Antibody variants against a Prevotella integrase-like protein

The target is a phage integrase SAM-like domain-containing protein from Prevotella, or possibly one domain of it. Its sequence is: MSTTFKAVVYAHHKKADGTYNVKIRVTHNRQRRHIATNIFVTKEELTRGLKIKSAKVNDLLKKEITKYQEITATIPTAKASCMGVAEVVEYISNYERTHSVFNLDFIEFSRQITDEYIKAGRVGTAKSYECTIKALVRWLKREHLYINEIMVQFLTDFYLWINFYLCGIKHN

The site spans strands, loops and a little helix, and is rich in lysine and arginine. The binder is an antibody Fv with this starting sequence: VH: QITLKESGPTLVKPTQTLTLTCTFSGFSLTTEEVAISWIRQPPGKALEWLALIYYNDAKVNNPSLKSRLTVTKDTSKNQVVLTMTNMDPVDTATYYCARLNPDNTLDYWGQGTLVTVSS VL: DIQMTQSPSSLSTSVGDRVTITCRASQGVDNELAWYQQKPGKAPKLLIYEAKNLQYGVASRFSGSGSGTDFTFTISSLQPEDVATYFCQQDDDLPWTFGQGTKLEIK

The predicted pose of the binder on its target:
Amino acid sequence: MSTTFKAVVYAHHKKADGTYNVKIRVTHNRQRRHIATNIFVTKEELTRGLKIKSAKVNDLLKKEITKYQEITATIPTAKASCMGVAEVVEYISNYERTHSVFNLDFIEFSRQITDEYIKAGRVGTAKSYECTIKALVRWLKREHLYINEIMVQFLTDFYLWINFYLCGIKHN
Amino acid sequence: QITLKESGPTLVKPTQTLTLTCTFSGFSLTTEEVAISWIRQPPGKALEWLALIYYNDAKVNNPSLKSRLTVTKDTSKNQVVLTMTNMDPVDTATYYCARLNPDNTLDYWGQGTLVTVSS
Amino acid sequence: DIQMTQSPSSLSTSVGDRVTITCRASQGVDNELAWYQQKPGKAPKLLIYEAKNLQYGVASRFSGSGSGTDFTFTISSLQPEDVATYFCQQDDDLPWTFGQGTKLEIK
């Protein structure tokens, strides 16, 4: 409606290695701004008019644009009508940063902390963390756990499981 | 106030080289990260885009004119120069320079200069 | 190259009338279309960009619509100062190309 996204390549975005950085042009309330992507194209992937001709690259850009459209759709319509394009771009950036934090691999991070405790000579603390990680992996039956999976119900289920497990071991 | 002004000869003989200078004020190519474009309009005909030079010296020429066009800049003088070789009577037109803003829009134009190519 | 065809080539109408000019691209240009006003002896002035967005300082009687290949420029109520030639331009693909223009006069 008021916000559109388009992948663009401009001549002045040519890098020293001869590739071009692809940008996403955002248009909102008659204002334009560009978001840099991590996508770079060669001259062979461009027409003489700097249009991207690689189907693979175009597919990646469609996914990126769809993501931005979905994020922008979370802005209430009344608020969006009062926003400038810079505010929309900042909202997208903040949204991505917030959700990136929720994607931290908790088990991998916890093992890193355990290794730091061993390096610091705090072996008892490291052993305690290793035991907890082992129990969590045994219950989950996988080696990865992302932080956005850790909800109140998740913690409750784990707490109940570990109590039953420990109680079962002790009676035997 | 943003302004652009074209200067150069108004009469050129066939086969000669045309040199036009665009002098602009109210903005800097490097500070504003903008570009200067050259466009011409033959009498009674559509506008034709010729060339583009960005603040970082990136250049694009209309392929139909290929090697006939050279665009250079002197940022210390706020000038952009168009050189067009091997002029022909069909090149008779009003020549404009215009500013391309960072959003790829020609937002300010010079008044234009009529260049007549005849014997 | 993308060819831009305008219709009509000229138009004579009365002050206060609604004016409609169309522009057709030979291939899709999404919304990458601009409209310019050019008065006699003057440089083109940008009125509309991205098919429908008014440039800063342009009167609200001017509007644009369309996408893809078919575009429309409208003056809701013609004023005496609107006597000019109007051009469309695509900026989707290089080389940028312009329509041949529509000359607007008052009866």
């Amino acid at each position: 409606m008021s916000t559109t996204f388009k992948a663009v390549v401009y001549a002045h975005h040519k890098k020293a290695d001869g590739t071009y950085n692809v940008k996403i042009r955002v248009t909102h309330n008659r204002q334009r701004r560009h978001i840099a992507t991590n996508i770079f194209v060669t001259k062979e992937e461009l027409t003489r008019g700097l249009k991207i001709k690689s189907a693979k690259v175009n597919d990646l850009l469609k996914k990126e644009i769809t993501k931005y459209q979905e994020i922008t759709a979370t802005i209430p319509t009344a608020k969006a009508s009062c926003m400038g394009v810079a505010e929309v771009v900042e909202y997208i950036s903040n949204y991505e940063r917030t959700h990136s934090v929720f994607n931290l691999d908790f088990i991998e991070f916890s093992r890193q902390i355990t290794d730091e405790y061993i390096k610091a000579g705090r072996v008892g603390t490291a052993k305690s963390y290793e035991c907890t990680i082992k129990a969590l992996v045994r219950w989950l039956k996988r080696e990865h756990l992302y932080i956005n999976e850790i909800m109140v119900q998740f913690l409750t289920d784990f707490y109940l499981w570990i109590n039953f497990y420990l109680c079962g071991i002790k009676h035997n | 106030q943003i302004t652009l002004k074209e200067s150069g000869p108004t009469l050129v003989k066939p086969t000669q080289t045309l040199t036009l200078t665009c002098t602009f004020s109210g903005f800097s190519l490097t500070t504003e990260e903008v570009a200067i474009s050259w466009i011409r309009q033959p009498p009674g005909k559509a506008l034709e885009w010729l060339a583009l030079i960005y603040y970082n010296d990136a250049k694009v020429n209309n392929p139909s004119l290929k090697s006939r066009l050279t665009v250079t800049k002197d940022t210390s003088k706020n000038q952009v120069v168009l050189t067009m070789t091997n002029m022909d009577p069909v090149d008779t037109a009003t020549y404009y320079c215009a500013r391309l803003n960072p959003d790829n829009t020609l937002d300010y134009w010079g008044q234009g200069t009529l260049v007549t190519v005849s014997s | 190259d993308i060819q831009m065809t305008q219709s009509p080539s000229s138009l004579s109408t009365s002050v206060g009338d609604r004016v409609t000019i169309t522009c057709r691209a030979s291939q899709g240009v999404d919304n990458e279309l601009a409209w310019y006003q050019q008065k006699p002896g003057k440089a083109p002035k940008l009125l509309i960009y991205e098919a429908k967005n008014l440039q800063y300082g342009v009167a609200s009687r001017f509007s644009g619509s369309g996408s893809g290949t078919d575009f429309t420029f409208t003056i809701s109520s013609l004023q005496p100062e609107d006597v000019a030639t109007y051009f469309c331009q695509q900026d989707d693909d290089l080389p940028w190309t312009f329509g041949q223009g529509t000359k607007l006069e008052i009866k």

All structures and outcomes here are computational: a prediction, not an assay, decides each comparison. Binder residues carry HC or LC for heavy or light chain, and unprefixed residues belong to the target. Numbering is sequential along each chain.

At the start, HC Y54, HC Y55, HC N56 and HC A58 gather around helical H12. Acidic light-chain residues form salt bridges with K6, R25, R32, R48 and K51, and CDR-H3 reaches Y10 and R32.

Round 1 combines HC D103G and HC T105L in CDR-H3. According to the prediction, the pair makes the binder better at holding the target, and both mutations enter the parent sequence, the best design so far. HC G103 keeps the backbone hydrogen bond to R32 but gives up the aspartate's packing, while HC L105 rests against this arginine, which the threonine only grazed. LC E50 gains a hydrogen bond to T4 and loses its packing against R32, and LC N53 leaves R30. Leucine plausibly suits the arginine's hydrocarbon stem, but neither mutation is tested alone.

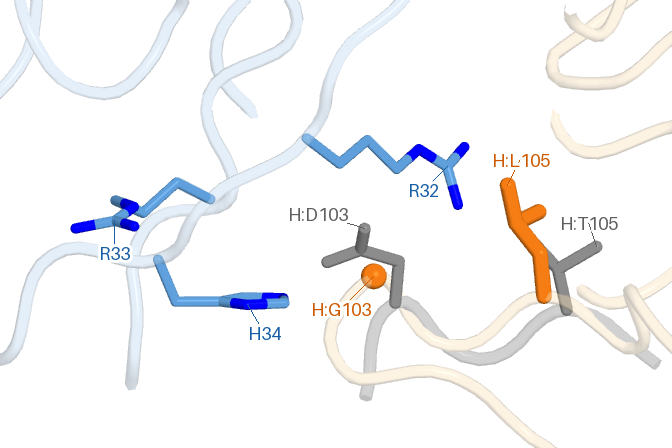
HC D103G and HC T105L near R32, R33 and H34, with old side chains gray, new ones orange and target residues blue. Only one of the repeated predictions is pictured each time, with dashes for its possible hydrogen bonds; the text follows the consensus of the predictions, so the two can differ.

Round 2 makes LC N53I in CDR-L2. The variant is predicted to bind more tightly than the parent sequence, and replaces it. Asparagine only brushes T27, whereas isoleucine lies against R30. LC Y49 also settles against R32, although LC E32 loses its salt bridge to K6. Nonpolar contact with the arginines is a likely source of the gain.

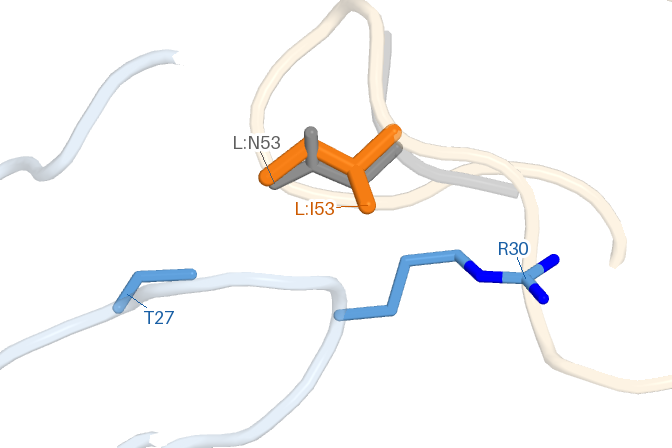
LC N53I beside target T27 and R30.

Round 3 introduces HC E33G in CDR-H1. Predicted binding improves, and the glycine is kept. Glutamate has only marginal contact with H12 and H13, and glycine with H12, but HC Y54 now reaches A11. Removing the side chain may let neighboring residues fit the helix better.

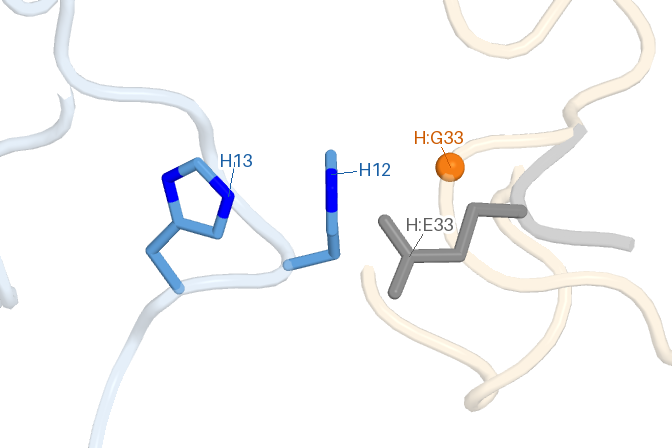
HC E33G beside target H12 and H13.

In round 4, when HC G33V is modeled, the complex is destabilized, so glycine stays. Both residues merely skim H12, and the contacts do not explain the difference. Since glycine beats both glutamate and valine, small size or backbone freedom may matter here.

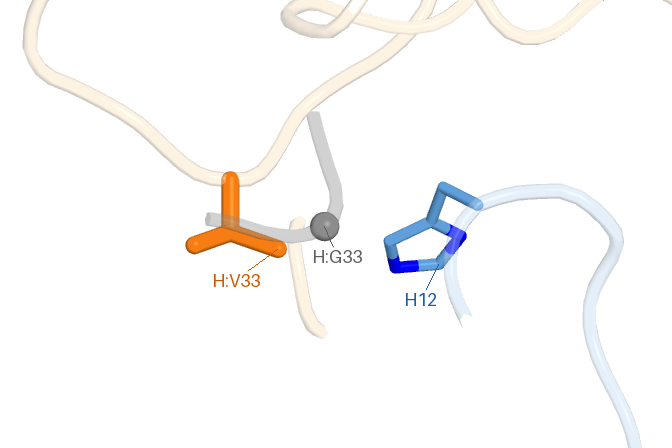
HC G33V beside target H12.

Round 5 pairs LC E50M with LC L54D in CDR-L2. The prediction makes this binder far worse at holding the target, and the pair is dropped. LC E50 forms salt bridges with R25 and R32 and hydrogen bonds with T4 and T27; methionine only leans against T27 and R32. At LC position 54, a backbone hydrogen bond to R30 gives way to a salt bridge, and LC E32 gains bridges to K6 and R32. These apparently cannot replace the glutamate's network, though either mutation could contribute.

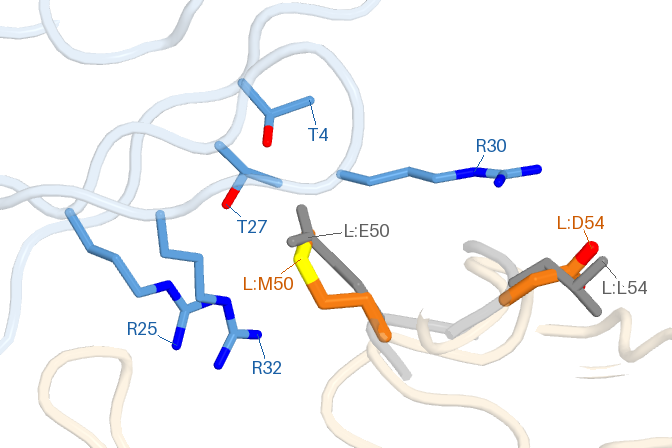
LC E50M and LC L54D among target T4, R25, T27, R30 and R32.

Round 6 tests HC L105P. The variant is expected to bind far less tightly than the parent sequence, which stands. Proline hardly reaches R32, and HC N104 loses contact with Y10, although LC D93 gains a hydrogen bond to T47. Besides removing leucine's packing, proline restricts the backbone and may distort the loop.

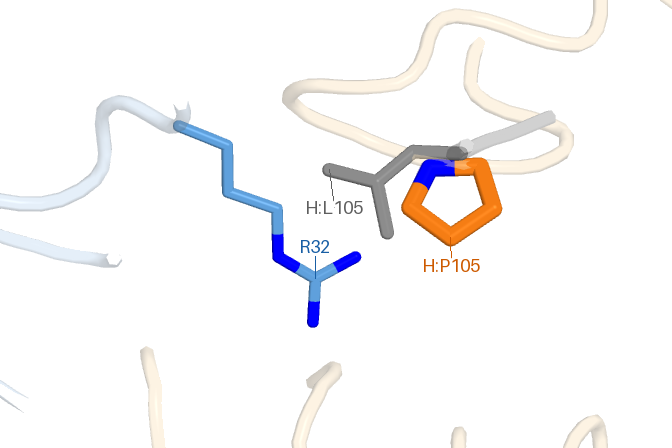
HC L105P beside target R32.

Round 7 introduces HC L105Y. Computed binding weakens, so leucine stays. Tyrosine still lies against R32, but LC Y49 no longer does. The larger ring may crowd a spot where both chains meet the same arginine.

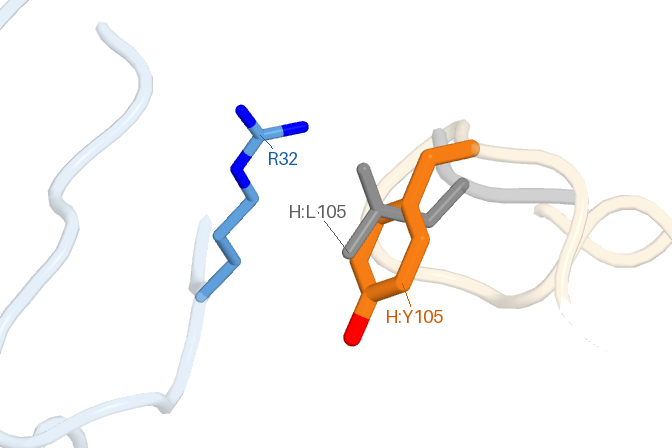
HC L105Y beside target R32.

In round 8, when LC Y56V is modeled in CDR-L2, the complex is essentially unaffected, and the parent sequence is retained. Tyrosine rests against R30 while valine scarcely reaches it, suggesting that this contact contributes little.

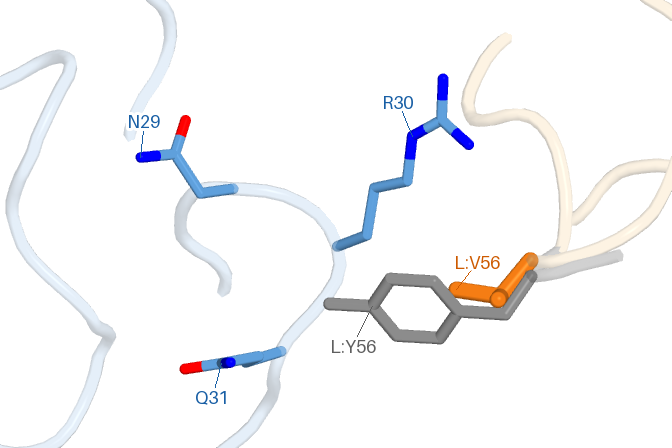
LC Y56V near target N29, R30 and Q31.

Round 9 combines HC P102K in CDR-H3 with LC D93H in CDR-L3. According to the prediction, the binder holds the target less well, and neither is kept. Lysine, like proline, only grazes H34, and histidine preserves the aspartate's contact with K51. LC L94 gains contact with L50, while HC Y54 loses A11. Adding positive charge and removing negative charge may be unfavorable against this basic surface, but the effects cannot be separated.

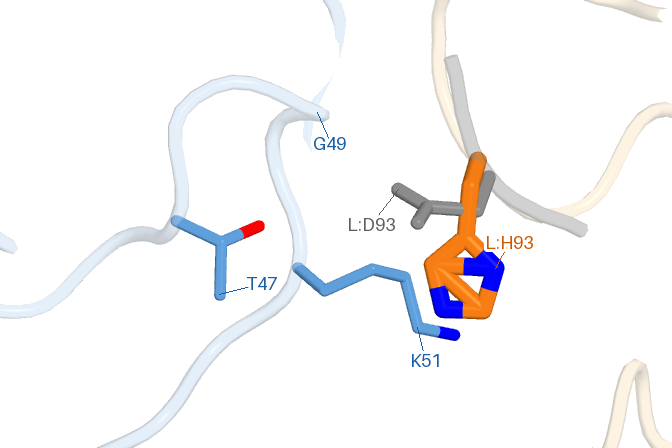
LC D93H near target T47, G49 and K51.

Round 10 makes LC E50W. This variant is predicted to bind far less tightly than the parent sequence and is discarded. It cannot be placed reliably on the target, so its new contacts are unknown. Tryptophan is bulky and, like methionine, uncharged, which supports the inference that R25 and R32 need an acidic partner here.

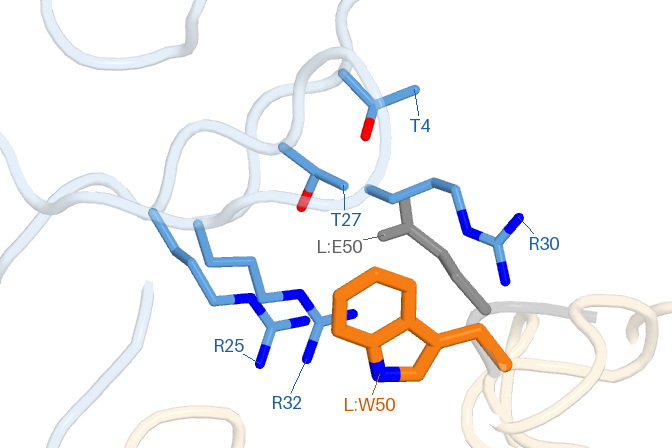
LC E50W with target T4, R25, T27, R30 and R32.

Round 11 introduces LC D30N in CDR-L1 and LC L94T in CDR-L3. Predicted binding weakens, and the parent sequence stands. The neutral asparagine loses the salt bridge to K6, although LC E32 picks one up. Threonine only brushes R48 and G49, where leucine sits against G49, and LC Y56 leaves R30. Lost charge, lost packing or both could be responsible.

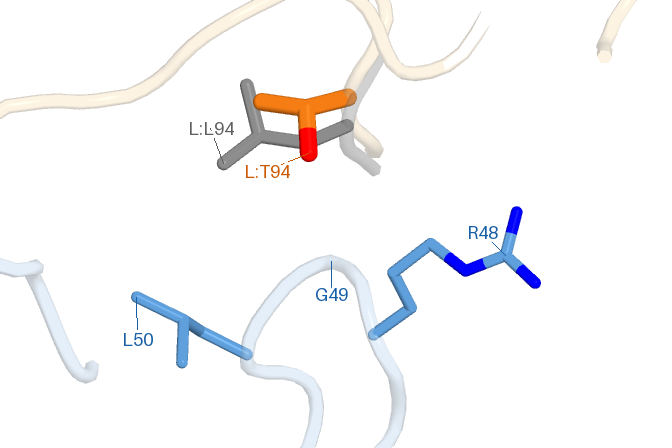
LC L94T near target R48, G49 and L50.

In round 12, when HC A35G and LC D93E are modeled together, the complex is stabilized, and both are carried forward. Glutamate keeps the aspartate's charge and K51 contact, and also meets G49 and hydrogen-bonds to T47. LC L94 gains a backbone-to-backbone hydrogen bond with G49, and HC E32 a salt bridge with K23. The longer acid seems to fit this target loop, but HC position 35 in CDR-H1, without steady target contact before or after, could act indirectly.

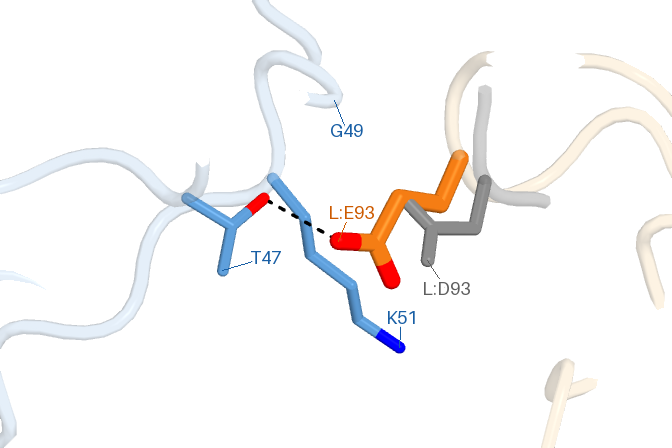
LC D93E near target T47, G49 and K51.

Round 13 pairs HC Y54T in CDR-H2 with HC G103A in CDR-H3. The prediction makes the binder far worse at holding the target, so both are dropped. Threonine keeps the tyrosine's contact with H12 but loses A11. Alanine keeps the backbone hydrogen bond and adds packing against R32, but HC L105 loses that arginine. Despite gains elsewhere, the hydrogen bonds from LC E50 to T4 and LC E93 to T47 also disappear. The missing ring, crowding by the new methyl group, or both may explain the fall.

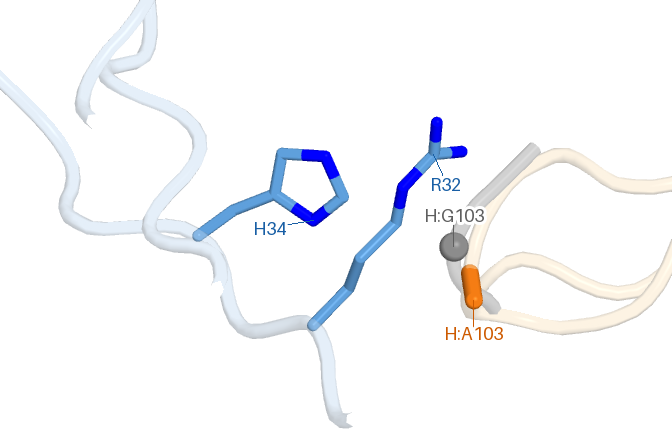
HC G103A near target R32 and H34.

Round 14 tests HC L105I. The variant is expected to bind about as tightly as the parent sequence, which keeps its leucine. Both isomers lie against R32. Set beside proline and tyrosine, this suggests a preference for a medium-sized, branched aliphatic side chain.

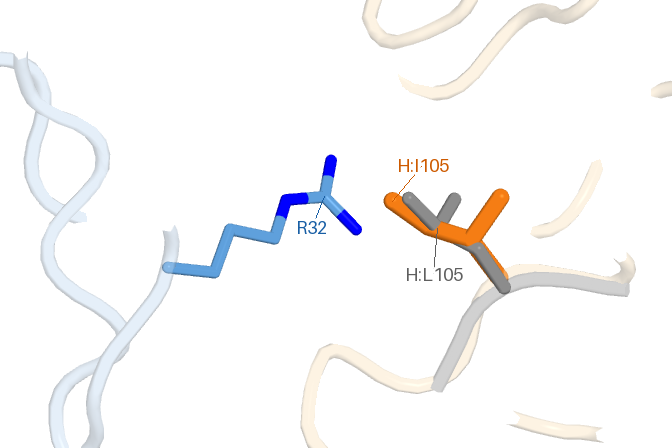
HC L105I beside target R32.

Round 15 introduces LC Y56R. Computed binding is essentially unchanged, and tyrosine stays. Arginine gives up a hydrogen bond to the N29 backbone and packing against R30, and puts a like charge near R30. As with valine, the tolerance suggests that this position bears little load.

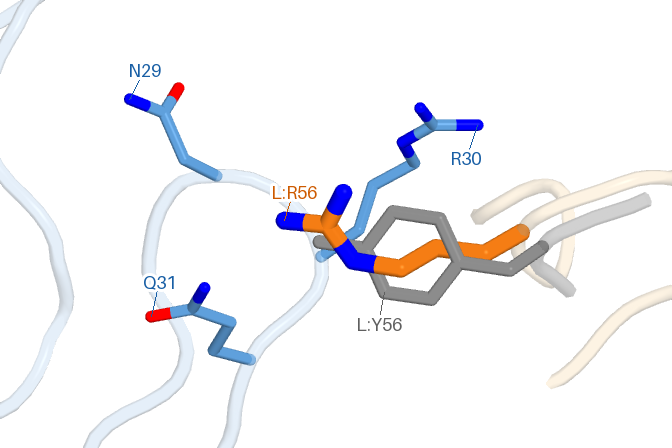
LC Y56R near target N29, R30 and Q31.

The best design overall comes from round 12 and is predicted to bind far better than the start, with a confidently modeled interface. It carries HC E33G, HC A35G, HC D103G, HC T105L, LC N53I and LC D93E: VH: QITLKESGPTLVKPTQTLTLTCTFSGFSLTTEGVGISWIRQPPGKALEWLALIYYNDAKVNNPSLKSRLTVTKDTSKNQVVLTMTNMDPVDTATYYCARLNPGNLLDYWGQGTLVTVSS VL: DIQMTQSPSSLSTSVGDRVTITCRASQGVDNELAWYQQKPGKAPKLLIYEAKILQYGVASRFSGSGSGTDFTFTISSLQPEDVATYFCQQDDELPWTFGQGTKLEIK

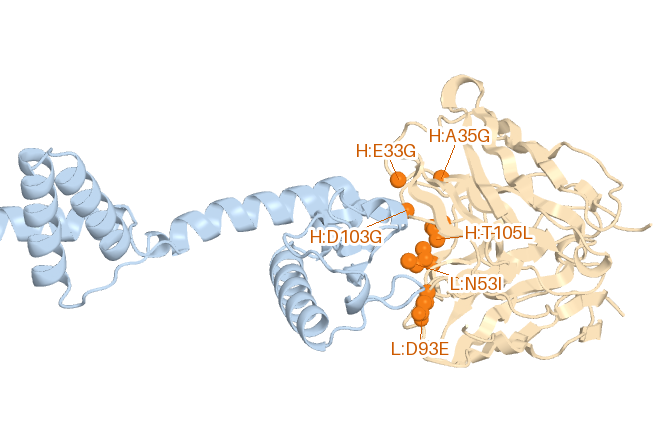
The final complex, with the target pale blue, the binder pale orange and side chains that differ from the start as orange spheres.

Against this target, the predictions favor acids facing the basic residues: above all LC E50 at R25 and R32, supported by LC D30, LC E32 and LC D92, with LC E93 reaching T47. They also favor nonpolar contact with the arginines, from isoleucine at LC 53 against R30 and leucine or isoleucine at HC 105 against R32. Glycine is preferred at HC 33. On the weaker evidence of paired mutations, so are glycine at HC 35 and HC 103, tyrosine at HC 54 against the helix, and leucine at LC 94 against G49. LC 56 tolerates change. The predictions argue against replacing LC E50 with a hydrophobic residue, putting proline or tyrosine at HC 105, adding bulk at HC 33 and, more tentatively, making the binding surface less negative.